At the centre of this site sits a phenylalanine, a broad aromatic face on a target helix, with a second phenylalanine beside it. Around the pair lie acidic residues, a short loop, and a strand rich in lysine. The target is a phage protein, or possibly one domain of it, and the binder is a 92-residue minibinder.

Target sequence: MKQQPLSSACNYGEACELLRSGYVKHVRLSWNVGSDEFFRIASDWCDAGAKIKKDGDNFIISLKGFPVPRQQ
Starting binder sequence: QLKNYIKEIKKYLEELKSKKIDREDIFKIFESIAKILEKIITVIKDSFDSPAVTIIRRAIRMARRAPKTFDNDPEDIVDFIEIIYDFLEENL

Predicted starting complex, target first:
């Protein structure tokens, strides 16, 4: 059984890249995420069925499966 | 009237923090929050920049999916509602 990968993103652009890549299941938003940034990134992926969990002070976005739904 | 809507959201946040809440109550709370956010948009859309309205519309979509998105986890749900409240306080 393969271990599911978790990646930390240090900024908004990196998080978007990781989430769109199709190779990462869990992305930790490891910066001081602004409310506007949170709603922009989280709402798109939640519309596609992603889950969100808080880990300490940071949220983790967990994708439902592969491939990743399209962005826009 | 805007401050009253924001205070209603704060009240739901306090209720969630204070008690264990069953799944049906969580659904009702998020539907109420989504409706409050819709009313806020109606009040502000002629007075505020499009980005603020856009962000609140995103918050509404998230609120309607929130029980599923956060797996009905009370701590995560409280944190999500706090983000909504903080956004409204800082920008409105």
């Amino acid at each position: 059984m393969k271990q599911q990968p978790l990646s930390s993103a240090c900024n908004y652009g990196e998080a978007c890249e990781l989430l769109r890549s199709g190779y990462v299941k869990h992305v930790r938003l490891s910066w001081n995420v602004g409310s506007d940034e949170f709603f922009r990134i989280a709402s798109d992926w939640c519309d596609a069925g992603a889950k969100i969990k808080k880990d300490g002070d940071n949220f983790i976005i967990s994708l439902k499966g592969f491939p990743v739904p399209r962005q826009q | 009237q805007l401050k009253n809507y924001i205070k209603e959201i704060k009240k739901y946040l306090e209720e969630l923090k204070s008690k264990k809440i069953d799944r049906e109550d969580i659904f009702k709370i998020f539907e109420s929050i989504a409706k409050i956010l819709e009313k806020i948009i109606t009040v502000i859309k002629d007075s505020f920049d499009s980005p603020a309205v856009t962000i609140i519309r995103r918050a509404i979509r998230m609120a309607r999916r929130a029980p599923k998105t956060f797996d009905n986890d009370p701590e995560d749900i409280v944190d999500f509602i706090e983000i909504i409240y903080d956004f409204l306080e800082e920008n409105l």

The central phenylalanine is F39, and its neighbour is F38. Their helix also offers S35, D36, R40, A42 and S43. C46, D47 and A50 lie in loops, while K51, I52, K53, K54 and F59 lie in strands. The starting binder met this surface with helices 3 and 4 and the loop between them. Its I55, R58, A59, M62, F80, I83 and I84 all packed against F39, while D73, D76 and D79 paired with the lysines.

The structures are models, and each verdict on binding is likewise a prediction computed from a modelled interface, not a measurement. Each variant was built on the current lead, which at first was the starting design.

The first variant carried one replacement, D73F, in the loop between helices 3 and 4. D73 had formed a salt bridge with the target's K53. Computed binding went down, and the lead stayed as it was. The variant had no dependable modelled placement, so its new contacts are unknown. A likely reason is charge: phenylalanine cannot pair with a lysine as aspartate does.

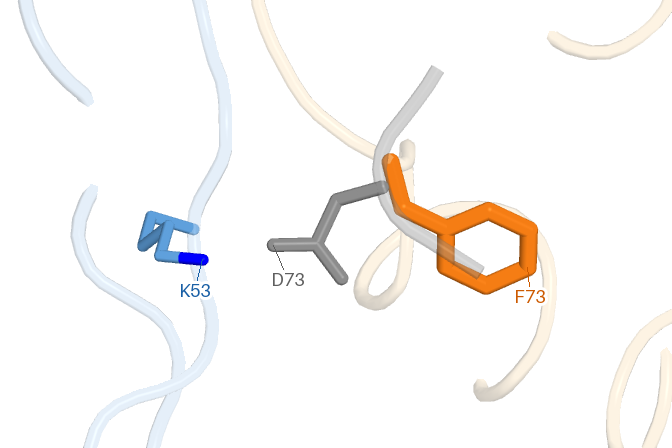
D73F beside the target's K53, with the old side chain in gray, the new one in orange and the target residue in blue. Throughout, dashed lines are the polar contacts of just the one model drawn; only those that persist from model to model count as bonds in the text.

The next variant combined R58E and R61Y on helix 3 with I84M and F87L on helix 4. R58 had packed on F39, R40 and S43, hydrogen-bonded to S43 and to the backbone of R40, and formed a salt bridge with D44. R61 had a salt bridge with D47, I84 lay against F39, and F87 lay against S35. Together the four replacements were predicted to impair binding, and none was kept. No new contacts could be read with confidence. The glutamate probably hurt, since it set a negative charge near D44, but the four effects cannot be separated.

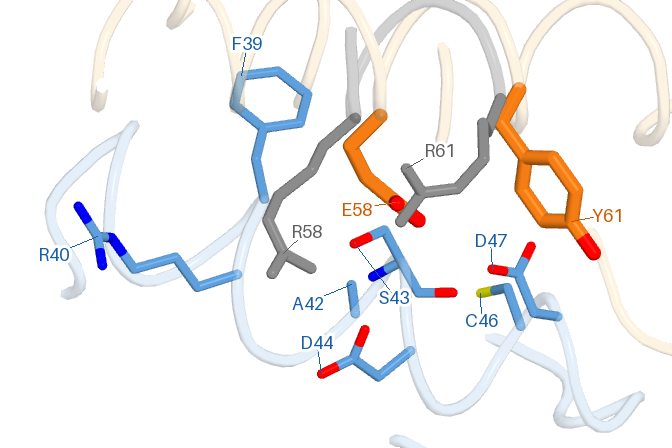
R58E and R61Y on helix 3, near the target's F39, R40, S43, D44 and D47.

Another set joined I55A and R65N on helix 3 with D76N and I83M on helix 4. I55 had packed on D36, F39 and R40. R65 had packed on D47 and formed a salt bridge with it. D76 had done the same with K53, and had also hydrogen-bonded to the backbone of K54. I83 had reached S35, F38, F39 and F59. The modelled interface deteriorated, and the lead was unchanged. The new side chains could not be placed reliably. Two charged partners of the target had become neutral, which may account for part of the loss.

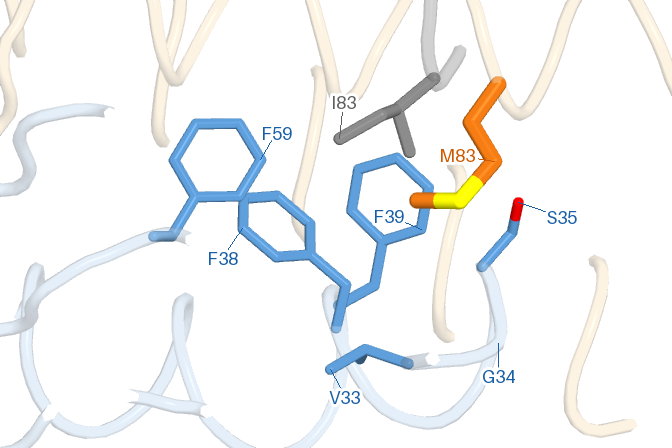
I83M on helix 4, near the target's S35, F38, F39 and F59.

R58E then returned alongside D73N, F80Y and I83M. R58, D73 and I83 still had the contacts already described, and F80 on helix 4 had packed on F38 and F39. The combination was predicted to be harmful and was dropped, again without a trustworthy pose. R58E and D73N both removed a charge that had been paired with the target, a plausible contribution, although the set does not show which replacement mattered most.

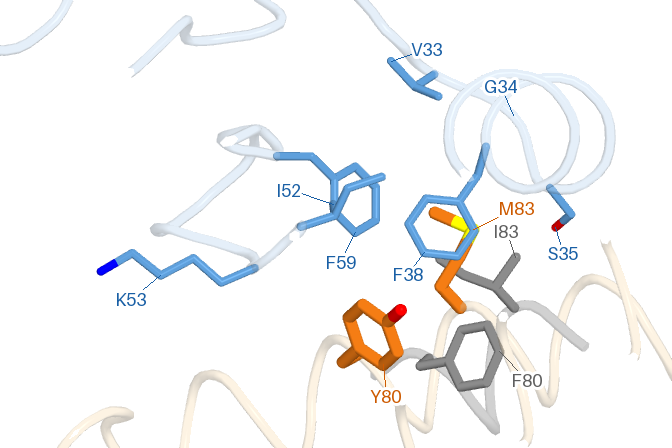
I83M and F80Y on helix 4, near the target's S35, F38, K53 and F59.

The following variant held R61F, K68P and T69A on helix 3, with F87L on helix 4. R61 had its salt bridge with D47, and F87 its packing on S35. The backbone of K68 had hydrogen-bonded to K51. T69 had packed on C46, K51 and I52 and shared a backbone-to-backbone hydrogen bond with I52. These replacements were predicted to destabilize the complex, so the lead did not change. The contacts afterwards were too uncertain to describe. Losing the positive charge opposite D47 is one probable factor among four changes.

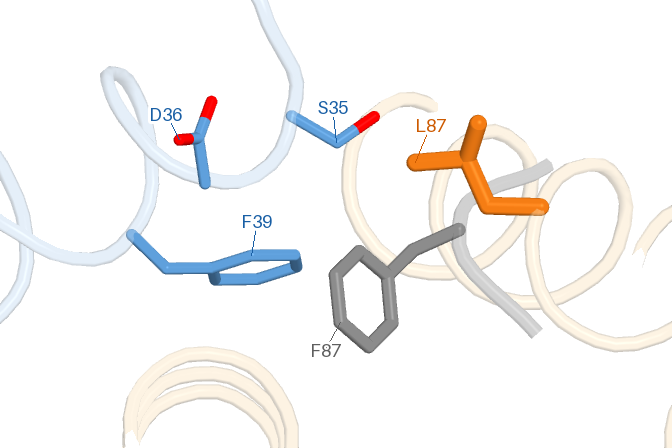
F87L on helix 4, near the target's S35, D36 and F39.

A59N was tried alone, on helix 3. The small A59 had packed directly on F39. Computed binding fell sharply, and alanine was retained. The model offered no reliable view of N59. The likely explanation is that asparagine is both larger and more polar than alanine, a poor match for a close contact with an aromatic ring.

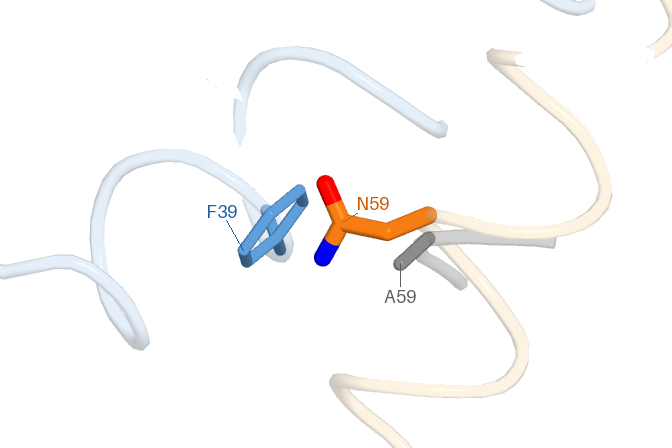
A59N on helix 3, facing the target's F39.

Four replacements came together next: E14N on helix 1, M62I and T69L on helix 3, and F87Y on helix 4. E14 had no steady target contact. M62 had packed on F38, F39, A42 and S43, T69 on C46, K51 and I52, and F87 on S35. The set was predicted to improve binding, and all four replacements were carried forward in a new lead. I62 kept F39, A42 and S43 but let go of F38. L69 kept every contact of T69, including the backbone bond to I52, and Y87 added F39 to S35. Nearby, R61 gained packing on S43 and C46 and a hydrogen bond to the backbone of S43, while D71 lost a salt bridge with K51 and D79 lost its packing on F59. The greasier L69 may have helped, but the gain belongs to the set.

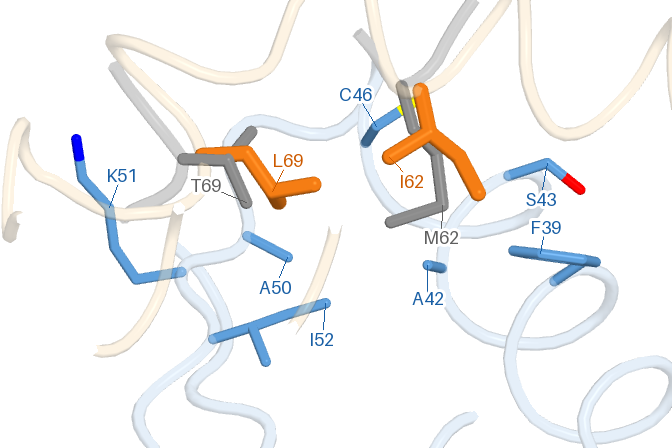
M62I and T69L on helix 3, near the target's F39, A42, S43, C46, K51 and I52.

On that lead, R58K, A59F, R65K and F70L were introduced along helix 3. R58 now packed on F39, R40 and S43, with the like charge of R40 close by. A59 touched F39, R65 packed on C46 and D47 and kept its salt bridge with D47, and F70 packed on F38 and I52. The modelled interface deteriorated badly, and none of the four was adopted. Their new contacts could not be resolved. A bulky phenylalanine in place of the small A59 is a reasonable suspect, though not an isolated one.

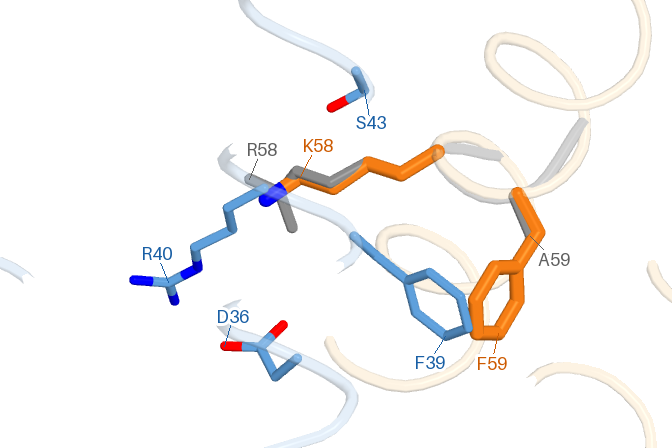
R58K and A59F on helix 3, near the target's D36, F39, R40 and S43.

R61K was a lone replacement on helix 3. R61 had hydrogen-bonded to the backbone of S43, packed on S43 and C46, and formed a salt bridge with D47. This change was predicted to be helpful, and K61 entered the current lead. Lysine kept the positive charge and reproduced every listed contact, so the contacts do not explain why it came out ahead of arginine.

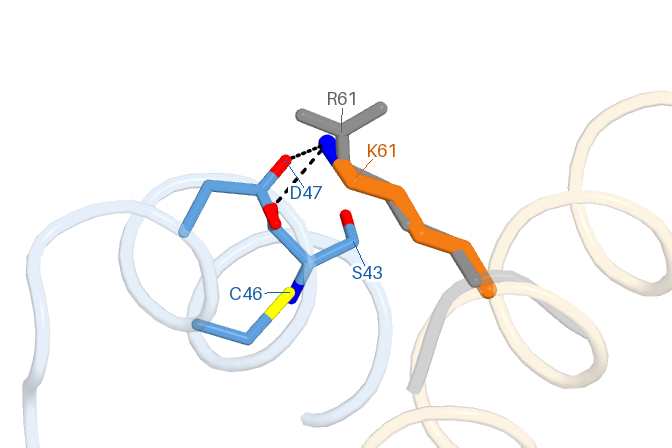
R61K on helix 3, near the target's S43, C46 and D47.

L37H lay on helix 2, where L37 had no steady contact with the target. Computed binding dropped steeply, and leucine stayed. H37 did not touch the target either, yet the whole pose shifted. I55 lost D36 and R58 lost R40, while I83 gained K53, and I84 and Y87 gained F38. Putting a more polar side chain in place of leucine may have upset packing within the binder.

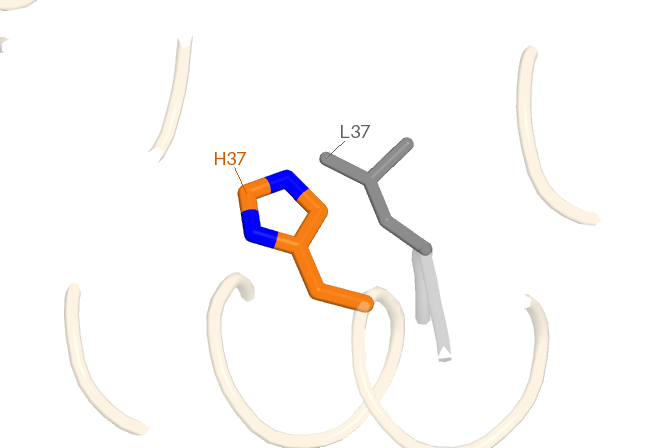
L37H on helix 2, with no target residue close enough to be drawn.

L69F on helix 3 was paired with D79A on helix 4. L69 had packed on C46, K51 and I52 and kept the backbone bond to I52, while D79 had a salt bridge with K54 and packed on F59. The pair was predicted to weaken binding severely, and the lead stood. F69 kept C46 and the backbone bond but lost its packing on K51 and I52. A79 still touched K54 and F59, without the salt bridge. K61 lost its contacts with S43, and R65 its packing on C46. The missing charge at 79 probably contributed, but the bulkier ring at 69 changed at the same time.

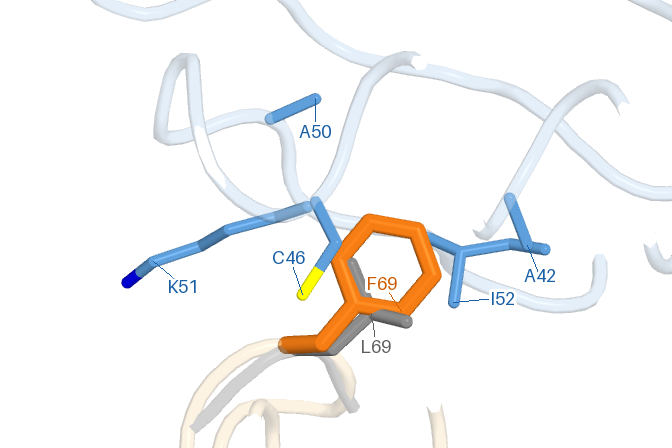
L69F on helix 3, near the target's C46, K51 and I52.

L69S and F70L on helix 3 were then combined with D73G in the loop and F80I on helix 4. L69 had its packing on C46, K51 and I52, F70 lay on F38 and I52, D73 paired with K53, and F80 packed on F38 and F39. The four were predicted to be strongly harmful, and the lead was kept. No believable set of new contacts emerged. The variant gave up two aromatic side chains, a greasy one and a charge, so its failure has several possible sources.

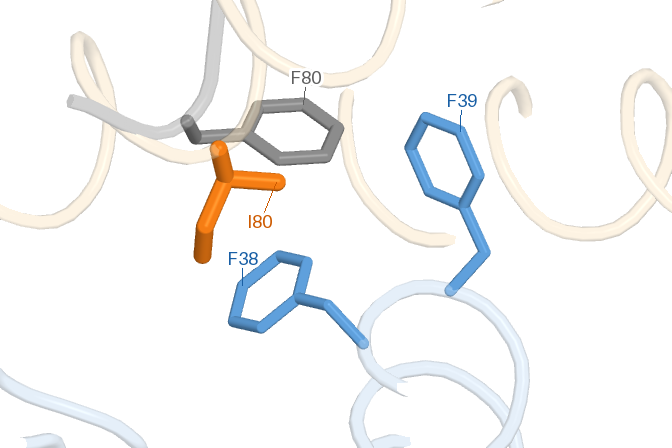
F80I on helix 4, near the target's F38 and F39.

S32N exchanged one polar residue for another on helix 2, and S32 had no steady target contact. Computed binding was essentially unchanged, and serine remained in the lead. N32 did not reach the target either, which fits a harmless replacement away from the interface.

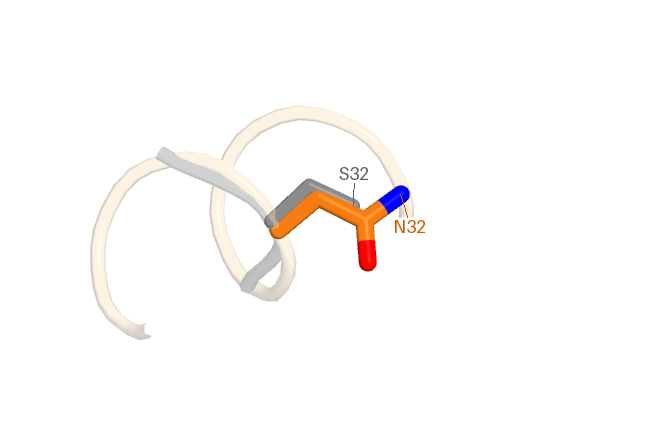
S32N on helix 2, with no target residue close enough to be drawn.

I36V on helix 2 was joined with I55N on helix 3. I36 had no steady target contact, while I55 packed on D36 and F39. The modelled interface improved, and both replacements were carried forward. V36 still made no target contact, and N55 packed on the same two residues as before, while F80 lost its packing on F39. A polar side chain may suit the edge beside the charged D36, though I36V could equally have played a part.

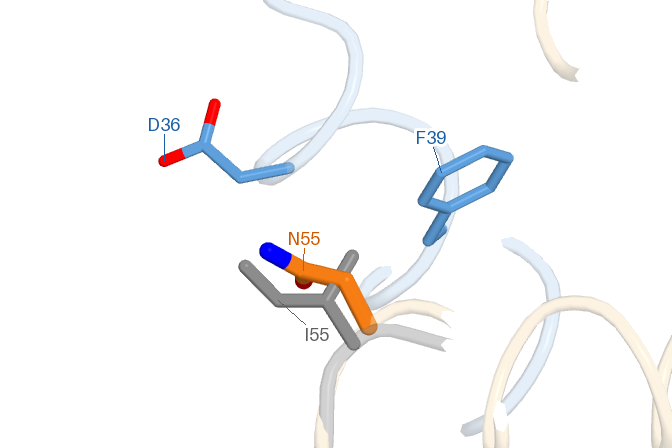
I55N on helix 3, near the target's D36 and F39.

I77T stood alone on helix 4, at a position with no steady target contact. It was predicted to destabilize the complex greatly, and isoleucine was kept. T77 made no target contact, but D76 lost its hydrogen bond to the backbone of K54 and D79 its salt bridge with K54, while D71 gained packing on K51. Threonine is smaller and more polar than isoleucine, so it may have loosened the binder's own packing.

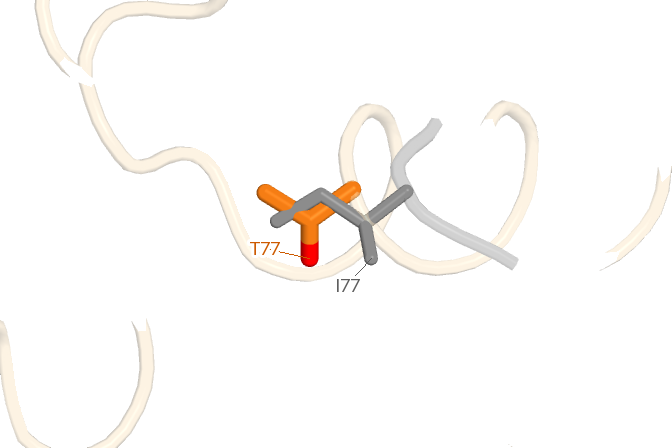
I77T on helix 4, with no target residue close enough to be drawn.

K61S and F70M on helix 3 were combined with D73R in the loop and I84L on helix 4. K61 had its contacts with S43, C46 and D47, F70 packed on F38 and I52, D73 paired with K53, and I84 lay against F39. Computed binding went down by a wide margin, and the lead was left intact. The variant's contacts could not be trusted. Arginine at 73 would have set a positive charge near K53, a likely source of harm, though three other changes came with it.

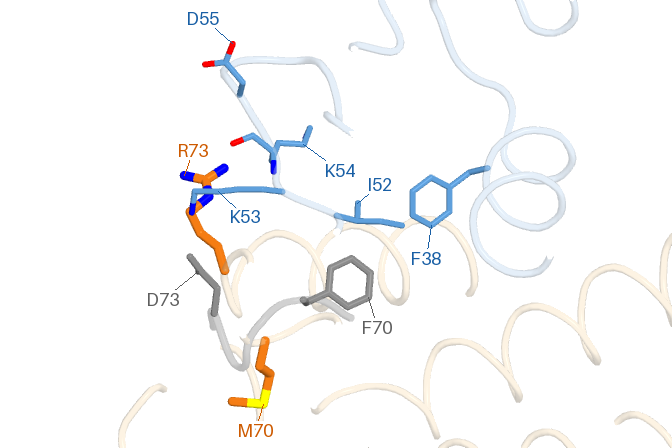
D73R and F70M, near the target's F38, I52, K53 and K54.

The best design overall was therefore the lead carrying E14N, I36V, I55N, R61K, M62I, T69L and F87Y. It was predicted to bind far better than the starting binder, with a confidently modelled interface.

Final binder sequence: QLKNYIKEIKKYLNELKSKKIDREDIFKIFESIAKVLEKIITVIKDSFDSPAVTNIRRAIKIARRAPKLFDNDPEDIVDFIEIIYDYLEENL

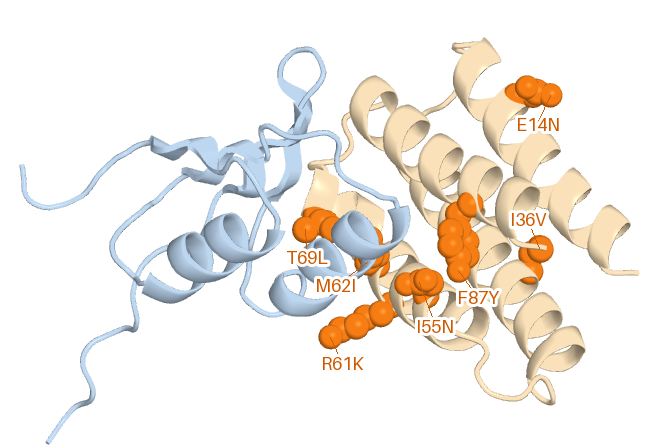
The whole final complex, with the target in pale blue, the binder in pale orange and the side chains that differ from the start as orange spheres.

What this target appears to want is a greasy, closely fitted centre with charges matched around it. Over F39, the predictions favor a small residue at 59: asparagine alone was costly there, and phenylalanine failed within a set. Beside it, isoleucine at 62, 83 and 84 and aromatic residues at 70, 80 and 87 belong to the best model. Replacements at 70, 80, 83 and 84 came only in losing sets, so their individual weight is unproven. At 87, tyrosine appeared in a winning set and leucine only in losing ones.

Around the centre, charge should answer charge. Position 61 favors a positive residue facing D47, with lysine ahead of arginine, and the binder's D73, D76 and D79 face K53 and K54. Only D73F tested one of those aspartates alone, and it was predicted to be harmful. Arginine is the safer choice at 58 and 65, though the evidence comes from mixed sets. Leucine at 69 and asparagine at 55 also arrived in company, so they are promising rather than proven.

The predictions advise against losing or reversing these charges, crowding position 59, and making helix positions such as 37 and 77 more polar merely because they do not touch the target.